Q: The target is a 2TM domain-containing protein from Archaea, and the binder is a 64-residue minibinder. Both structures and binding calls here are computed predictions; nothing has been measured.
Target sequence: MDDDQALRDRAYRIAEEKTGFYIHLAAFLFVNAGLWALWYFTSPDSFPWPVFVTGFWGFGLLMHGAGAFFGGRYTEALAEKEYRRLKEGRKP
Starting binder, the first current lead: PPALAPLIPPLAAAAIVREVARRNAGNGEGGPRVEAIARPLLEVLDIHIEYQRERILRRLRRQQ
Suppose two mutations were introduced into the binder together: I to L at position 16 and Y to F at position 51. I16, on helix 1, packs against the target's W49; Y51, on helix 2, only grazes the target's G20. What would happen to binding?

A: Probably little change at all, so the starting design remains the current lead. L16 still packs on W49, and F51 now rests on the target's G20 and I23. Leucine is about as large and greasy as isoleucine, which may be why W49 accepts either. The added contact from F51 brings no predicted gain.

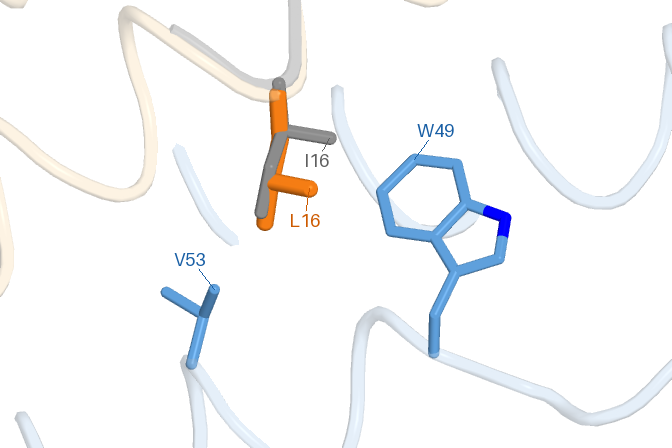
I to L at position 16 of the binder, with the old side chain in gray, the new one in orange and the target's W49 and V53 in blue. Only one of the repeated predictions is pictured each time, with dashes for its possible hydrogen bonds; the text follows the consensus of the predictions, so the two can differ.

Q: Next, R to V at position 33, on helix 2. R33 lies against the target's F41. If this were the only difference from the current lead, would binding remain the same?

A: Yes, it is predicted to remain about the same, and the current lead is unchanged. V33 still packs on F41. The arginine's charge seems to add little here, probably because an aromatic ring can be covered by a small nonpolar side chain as well.

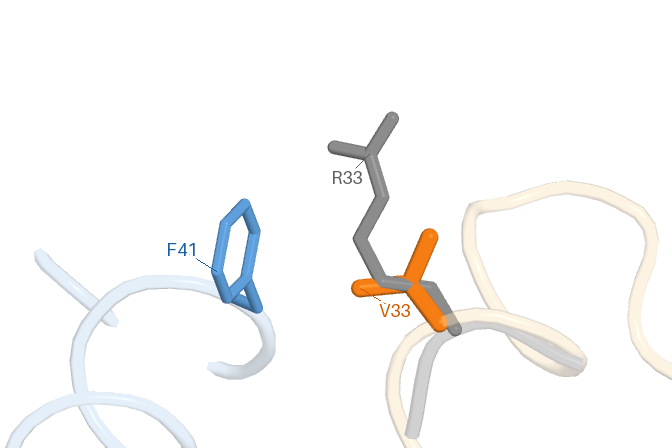
R to V at position 33 of the binder, beside the target's F41.

Q: True or false: the mutant with L to I at position 41 is predicted to bind the target less tightly than the current lead does. L41 is on helix 2 and packs on the target's F30, V31, G34 and L38.

A: False; predicted binding is roughly equal, and the current lead stays. I41 keeps V31, G34 and L38 but loses F30, while the neighboring I37 of the binder loses G34. The two side chains are equally nonpolar and similar in size, which likely explains the small effect.

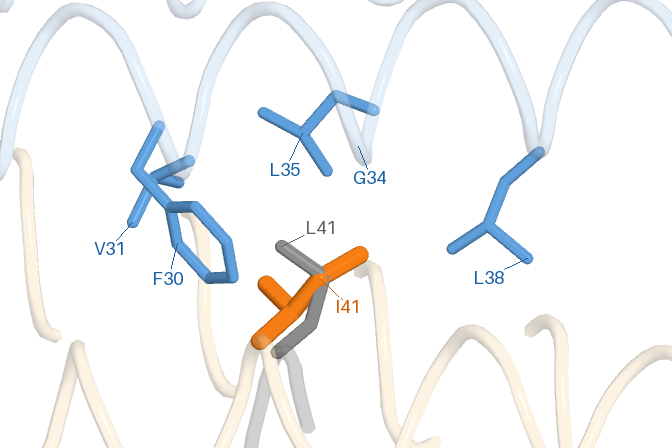
L to I at position 41 of the binder, with the target's F30, V31, G34, L35 and L38.

Q: Does V to A at position 34 improve predicted binding to the target? V34 is on helix 2 and has only slight contact with the target's L38 and T42.

A: No, it's roughly neutral, and the current lead carries on as before. A34 touches the same two residues just as lightly. Around it, the binder's V20 gains L38 and N24 gains T42, while L41 loses L38. Trimming a side chain that contributed little contact plausibly costs little.

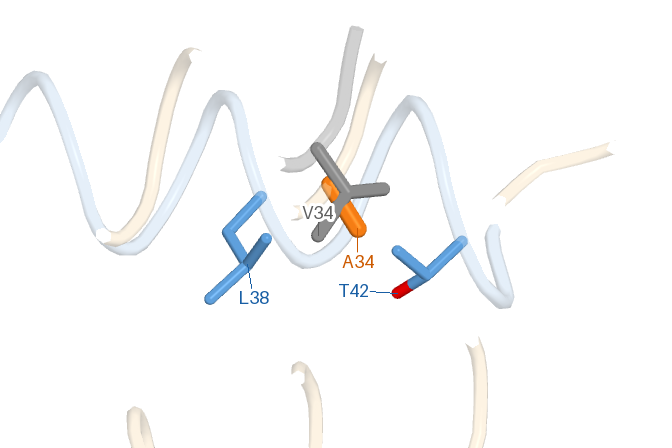
V to A at position 34 of the binder, near the target's L38 and T42.

Q: Rank this double mutant against the current lead: P to Y at position 9 and I to N at position 37. P9, on helix 1, packs on the target's W57. I37, on helix 2, packs on the target's G34, L38 and F41. Which is predicted to bind more strongly?

A: The current lead is predicted to bind more strongly, and it stays. The mutant gives no reliable placement on the target, so there are no new contacts to read. N37 would put a polar side chain among nonpolar neighbors, a likely problem, but Y9 came with it and the blame can't be divided.

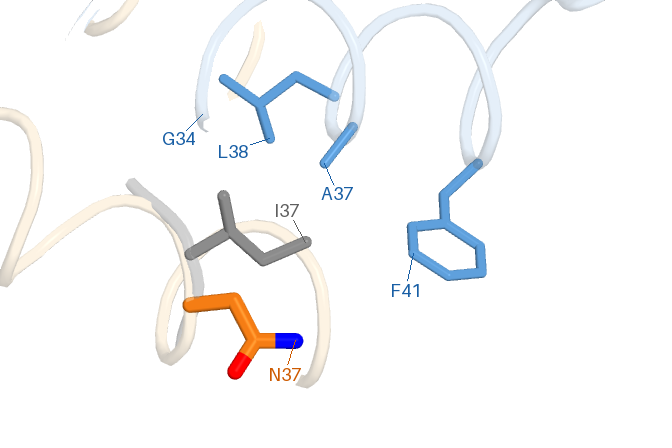
I to N at position 37, with the mutant laid onto the earlier design's pose beside the target's G34, A37, L38 and F41.

Q: I only have budget for mutants that improve predicted binding. Does the pair V to I at position 44 and H to E at position 48 qualify? Both are on helix 2. V44 packs on the target's F30; H48 packs on the target's H24, A27 and W57.

A: It doesn't; predicted binding is flat, and the current lead is kept. I44 reaches A27 and V31 as well as F30. E48 hydrogen-bonds to H24 and still packs on W57, but loses A27. Glutamate can plausibly stand in for histidine here because it too offers a polar partner to H24.

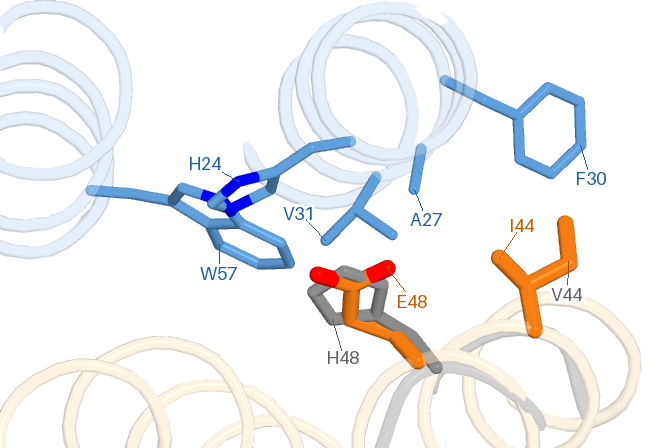
V to I at position 44 and H to E at position 48 of the binder, with the target's H24, A27, F30, V31 and W57.

Q: Return to position 41 on helix 2, where L41 packs on the target's F30, V31, G34 and L38. Suppose L to R were introduced there. What would happen to predicted binding?

A: It would likely improve, and this mutant becomes the current lead. R41 packs on F30, V31 and G34, gives up L38, and hydrogen-bonds to the backbone of F30. Elsewhere in the binder, P9 gains F56, V20 gains L38 and I37 gains A37. A likely reason is that arginine's long chain keeps nonpolar contact while its charged end adds a polar bond, which neither leucine nor isoleucine can do.

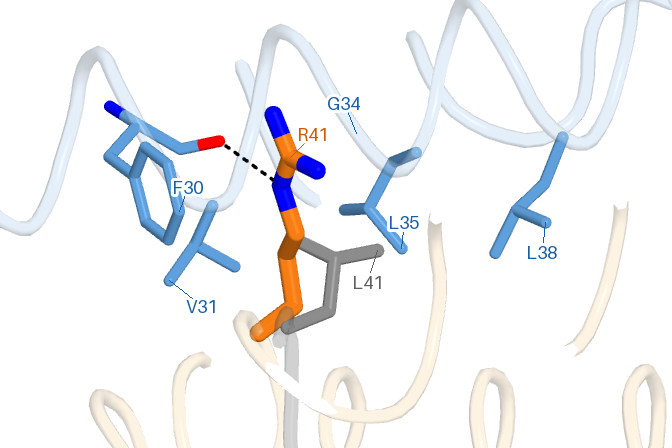
L to R at position 41 of the binder, with the target's F30, V31, G34, L35 and L38.

Q: Starting from the lead with R41, take P to L at position 10 and H to L at position 48. P10, on helix 1, packs on the target's W57; H48, on helix 2, packs on the target's H24, A27 and W57. If these were the only differences, would predicted binding remain the same?

A: No, it would decrease, and by a large margin. The R41 design stays as the current lead. The mutant's position on the target is too uncertain to read contacts from. L48 cannot offer H24 a polar partner, as histidine or glutamate can, which may contribute; L10 is equally open to suspicion.

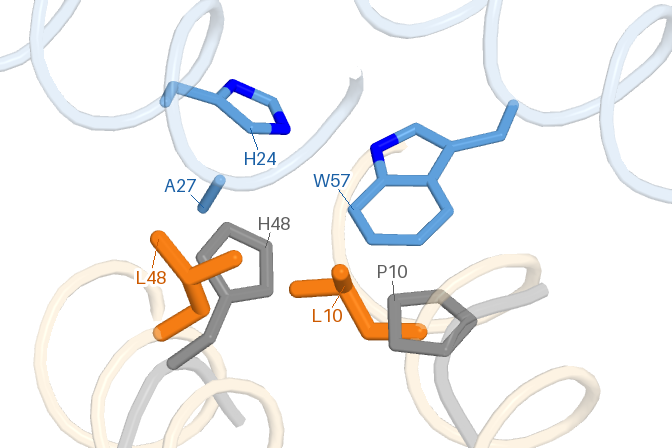
P to L at position 10 and H to L at position 48 of the binder, with the target's H24, A27 and W57.

Q: True or false: the mutant with Q to S at position 52 is predicted to bind less tightly than the current lead. Q52 is on helix 2, lightly touching the target's H24 and H64.

A: True, it is predicted to bind less tightly, so the current lead holds. S52 has no lasting contact with the target. Serine is polar like glutamine but much shorter, so lost reach toward the two histidines is the likely cause.

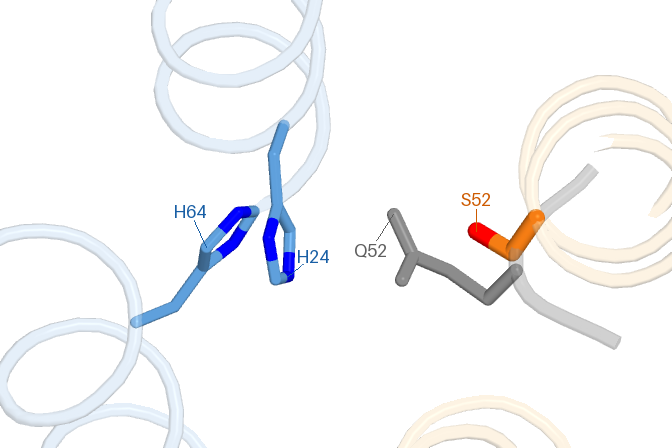
Q to S at position 52 of the binder, near the target's H24 and H64.

Q: Does combining A to S at position 13 with I to V at position 16 improve predicted binding? Both are on helix 1. A13 makes light contact with the target's V31, L35, V53 and W57, and I16 packs on the target's W49.

A: No, it makes predicted binding worse, and the current lead stays. The contacts don't explain this: S13 now packs on W57, V16 keeps W49, and the binder's N24 gains T42. A polar group at 13 or a smaller side chain at 16 could be at fault, but the pair doesn't say which.

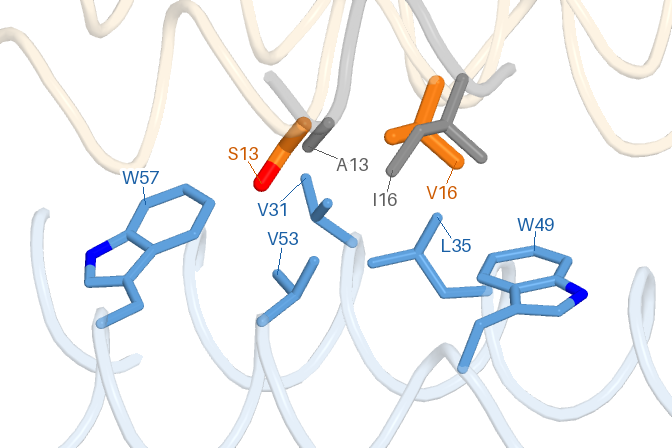
A to S at position 13 and I to V at position 16 of the binder, with the target's V31, L35, W49, V53 and W57.

Q: Rank this pair against the current lead: V to I at position 20 and G to R at position 30. V20, on helix 1, packs on the target's L38 and W49. G30, on helix 2, has no lasting contact with the target. Which is predicted to bind more strongly?

A: The mutant appears stronger in the prediction, and it becomes the current lead, now carrying I20, R30 and R41. I20 keeps L38 and W49, R30 packs on T42, and the binder's A13 settles against L35. The extra reach of arginine over glycine likely accounts for the T42 contact, but how the gain divides between the two mutations is unknown.

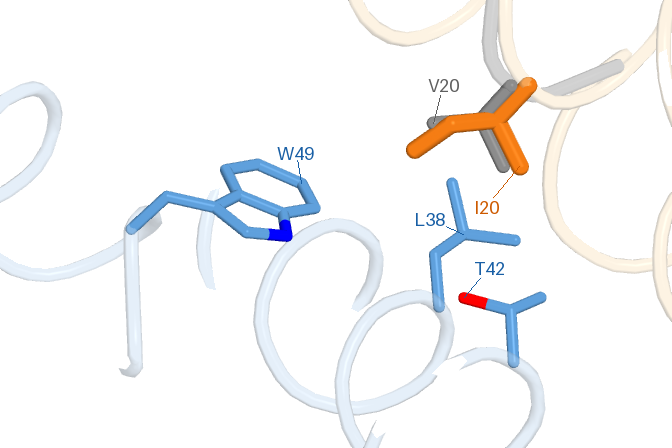
V to I at position 20 of the binder, with the target's L38, T42 and W49.

Q: With only enough budget for predicted improvements, would I to F at position 37 plus V to W at position 44 qualify? Both are on helix 2. I37 packs on the target's G34, A37, L38 and F41; V44 packs on the target's A27, F30 and V31.

A: It doesn't; predicted binding goes down sharply, and the current lead is retained. No dependable arrangement on the target emerges. Both new side chains are bulky aromatics, so crowding is a reasonable suspicion, though the pair can't show which one matters more.

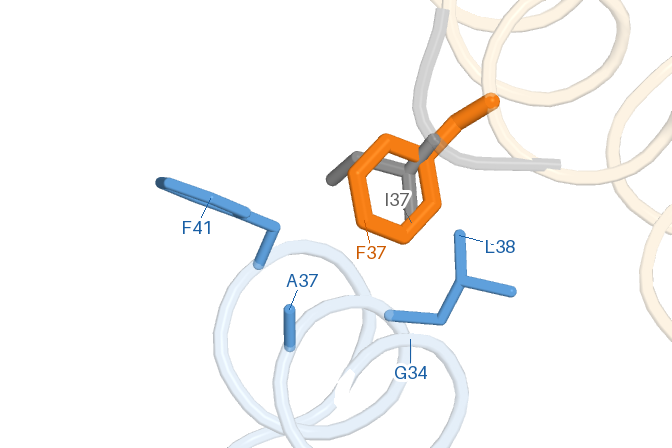
I to F at position 37 of the binder, with the target's G34, A37, L38 and F41.

Q: Suppose A to L at position 13 and R to P at position 33 were introduced together. A13, on helix 1, packs on the target's L35, and R33, on helix 2, packs on the target's F41. What would happen to predicted binding?

A: It would probably weaken a great deal, so the current lead stays. The model cannot settle where this mutant sits. L13 is larger than alanine and may crowd the site, while P33 may disturb helix 2, since proline fits poorly within most helices. Either could be responsible.

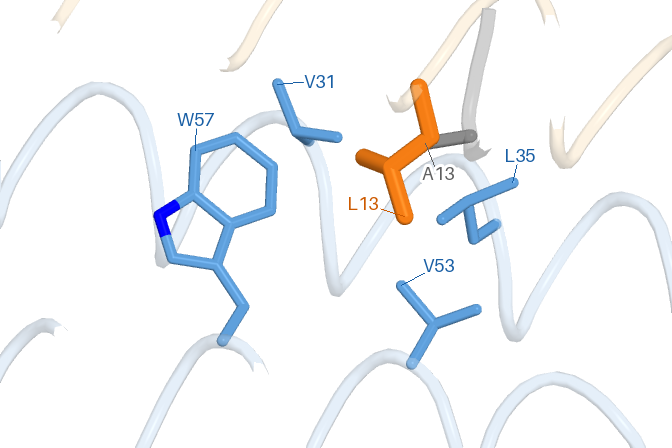
A to L at position 13 of the binder, with the target's V31, L35, V53 and W57.

Q: Now V to L at position 17, on helix 1, with V to A at position 34, on helix 2. V17 packs on the target's L38, and so does V34 in this lead. If these were the only differences, would predicted binding remain the same?

A: No, it would decrease greatly, and the current lead is unchanged. The predicted docking is unreliable, leaving no contacts to compare. V to A at position 34 was roughly neutral alone in the starting design, which points some suspicion at L17, perhaps through its extra size. The background has changed since then, so that remains tentative.

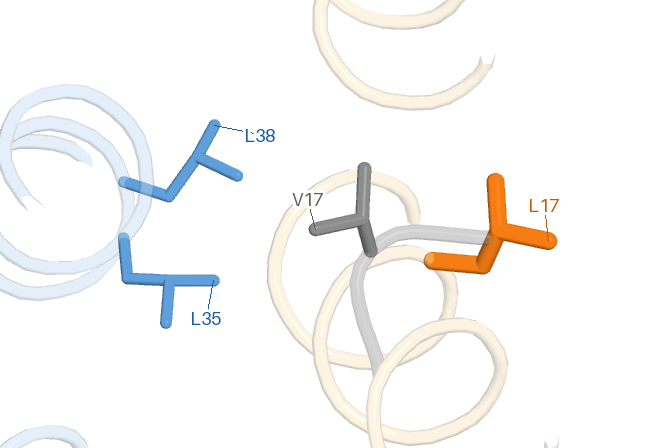
V to L at position 17, with the mutant laid onto the earlier design's pose beside the target's L35 and L38.

Q: True or false: a mutant with P to S at position 9 and R to H at position 55 is predicted to bind less tightly than the current lead. P9, on helix 1, packs on the target's F56 and W57; R55, on helix 2, has slight contact with the target's H64.

A: True, it is predicted to bind far less tightly, and the current lead stays. Its placement on the target is unresolved. S9 offers less nonpolar surface to the two aromatics, and H55 is shorter than arginine; either loss might contribute.

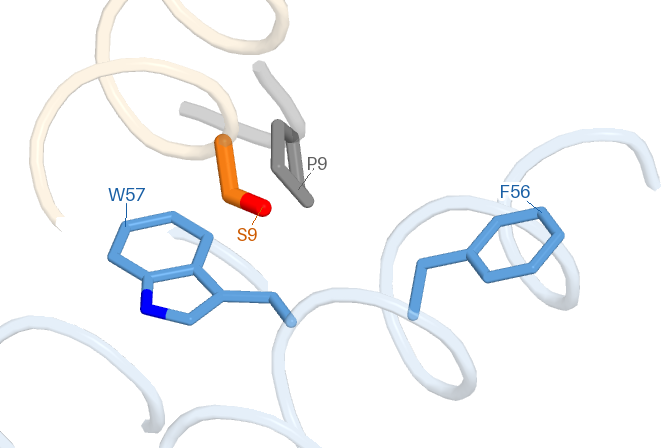
P to S at position 9 of the binder, with the target's F56 and W57.

Q: Does Y to R at position 51, on its own, improve predicted binding? Y51 is on helix 2 and just brushes the target's G20.

A: No, it makes predicted binding much worse, and the current lead stays. There is no trustworthy pose for R51 to be read from. Y51 had so little contact that its loss doesn't explain so large a drop.

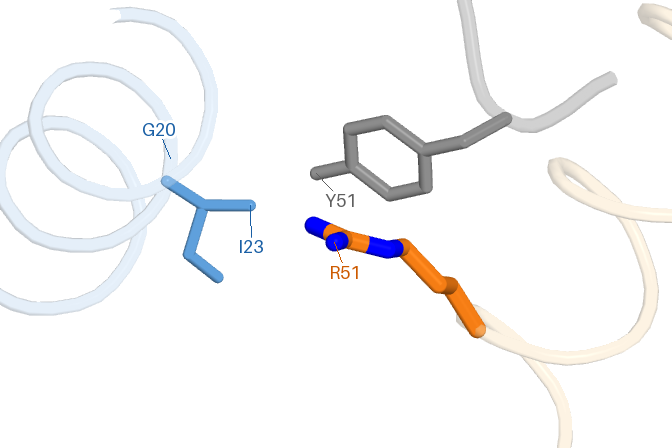
Y to R at position 51, with the mutant laid onto the earlier design's pose beside the target's G20 and I23.

Q: Rank A to V at position 13 together with R to N at position 55 against the current lead. A13, on helix 1, packs on the target's L35, and R55, on helix 2, lightly touches the target's H64. Which is predicted to bind more strongly?

A: The current lead, by a wide margin, so it stays. The mutant's binding position can't be pinned down. V13 is only modestly larger than alanine, and N55 is shorter than arginine and uncharged. Tight space at 13 or lost reach at 55 is possible, but neither is isolated.

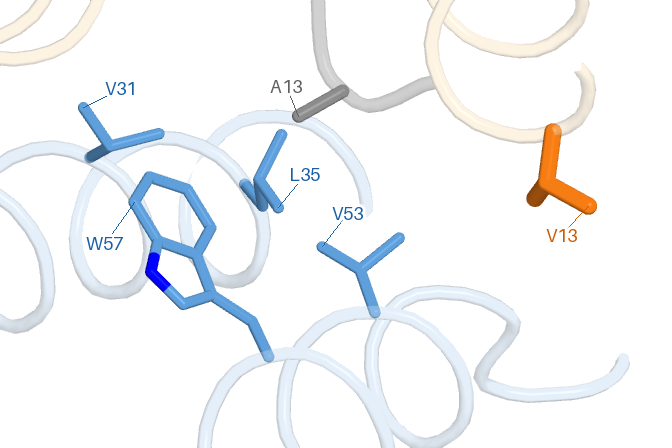
A to V at position 13, with the mutant laid onto the earlier design's pose beside the target's L35, V31, V53 and W57.

Q: If the budget covers only predicted gains, does P to E at position 32 with Y to R at position 51 qualify? Both are on helix 2. P32 has no lasting contact with the target, and Y51 barely meets the target's G20.

A: It qualifies; predicted binding goes up, and this mutant becomes the current lead. R51 packs on I23, and the binder's Q52 now packs on H24. E32 still doesn't touch the target, yet R51 without it fared far worse, so the benefit depends on having E32 alongside. Any help from E32 is probably indirect, perhaps through the binder's own helix, but the contacts don't show how.

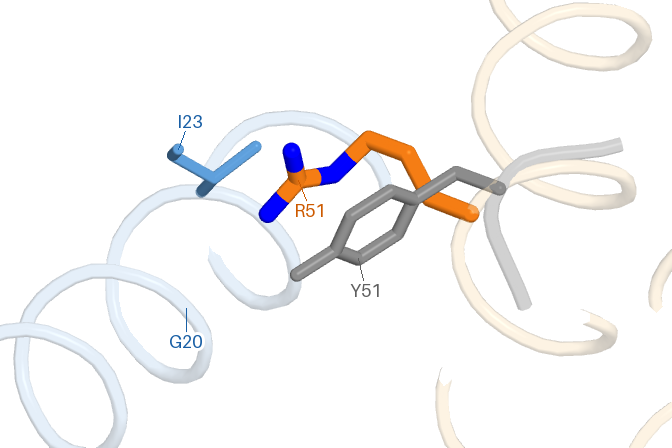
Y to R at position 51 of the binder, with the target's G20 and I23.

Q: Which design is best overall, and how does it compare with the start?

A: The last mutant is the best overall, and it is predicted to bind far better than the starting design. It carries I20, R30, E32, R41 and R51.
Final binder: PPALAPLIPPLAAAAIVREIARRNAGNGERGERVEAIARPRLEVLDIHIERQRERILRRLRRQQ

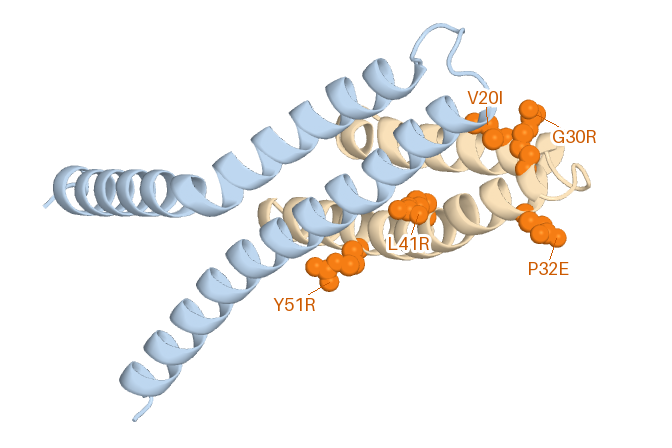
The whole final complex, with the target in pale blue, the binder in pale orange and the side chains that differ from the start as orange spheres.

Q: What does this target want from a binder?

A: The predictions favor a mostly nonpolar face with a few well-placed polar groups. On helix 1, P9 and P10 cover W57, with P9 also meeting F56; I16 and I20 cover W49, and V17 and I20 meet L38. Leucine at 16 looked acceptable. The replacements tried at 9, 10 and 17 all sat in losing pairs, so keeping the originals is the cautious choice.

A13 lies against L35. Serine, leucine and valine there each came in a losing pair, which suggests keeping alanine without proving it. On helix 2, I37 and V44 fill the nonpolar stretch from A27 to F41. Isoleucine also seems tolerated at 44, while asparagine or phenylalanine at 37 and tryptophan at 44 appeared only in losing pairs.

The clearest single gain is R41, which combines nonpolar packing with a hydrogen bond to F30's backbone. Near H24, position 48 seems to suit histidine or glutamate better than leucine, and Q52 should keep its length, since serine alone was worse. R55 meets H64 and is best left alone until its replacements are tested singly. Position 33 takes arginine or valine against F41, but proline is a risk.

R30 can reach T42, though its gain is shared with I20. R51 is favored only with E32 present. So avoid unneeded bulk in the packed core, avoid shortening the polar side chains that reach the histidines, and judge a mutation in the background where it will be used.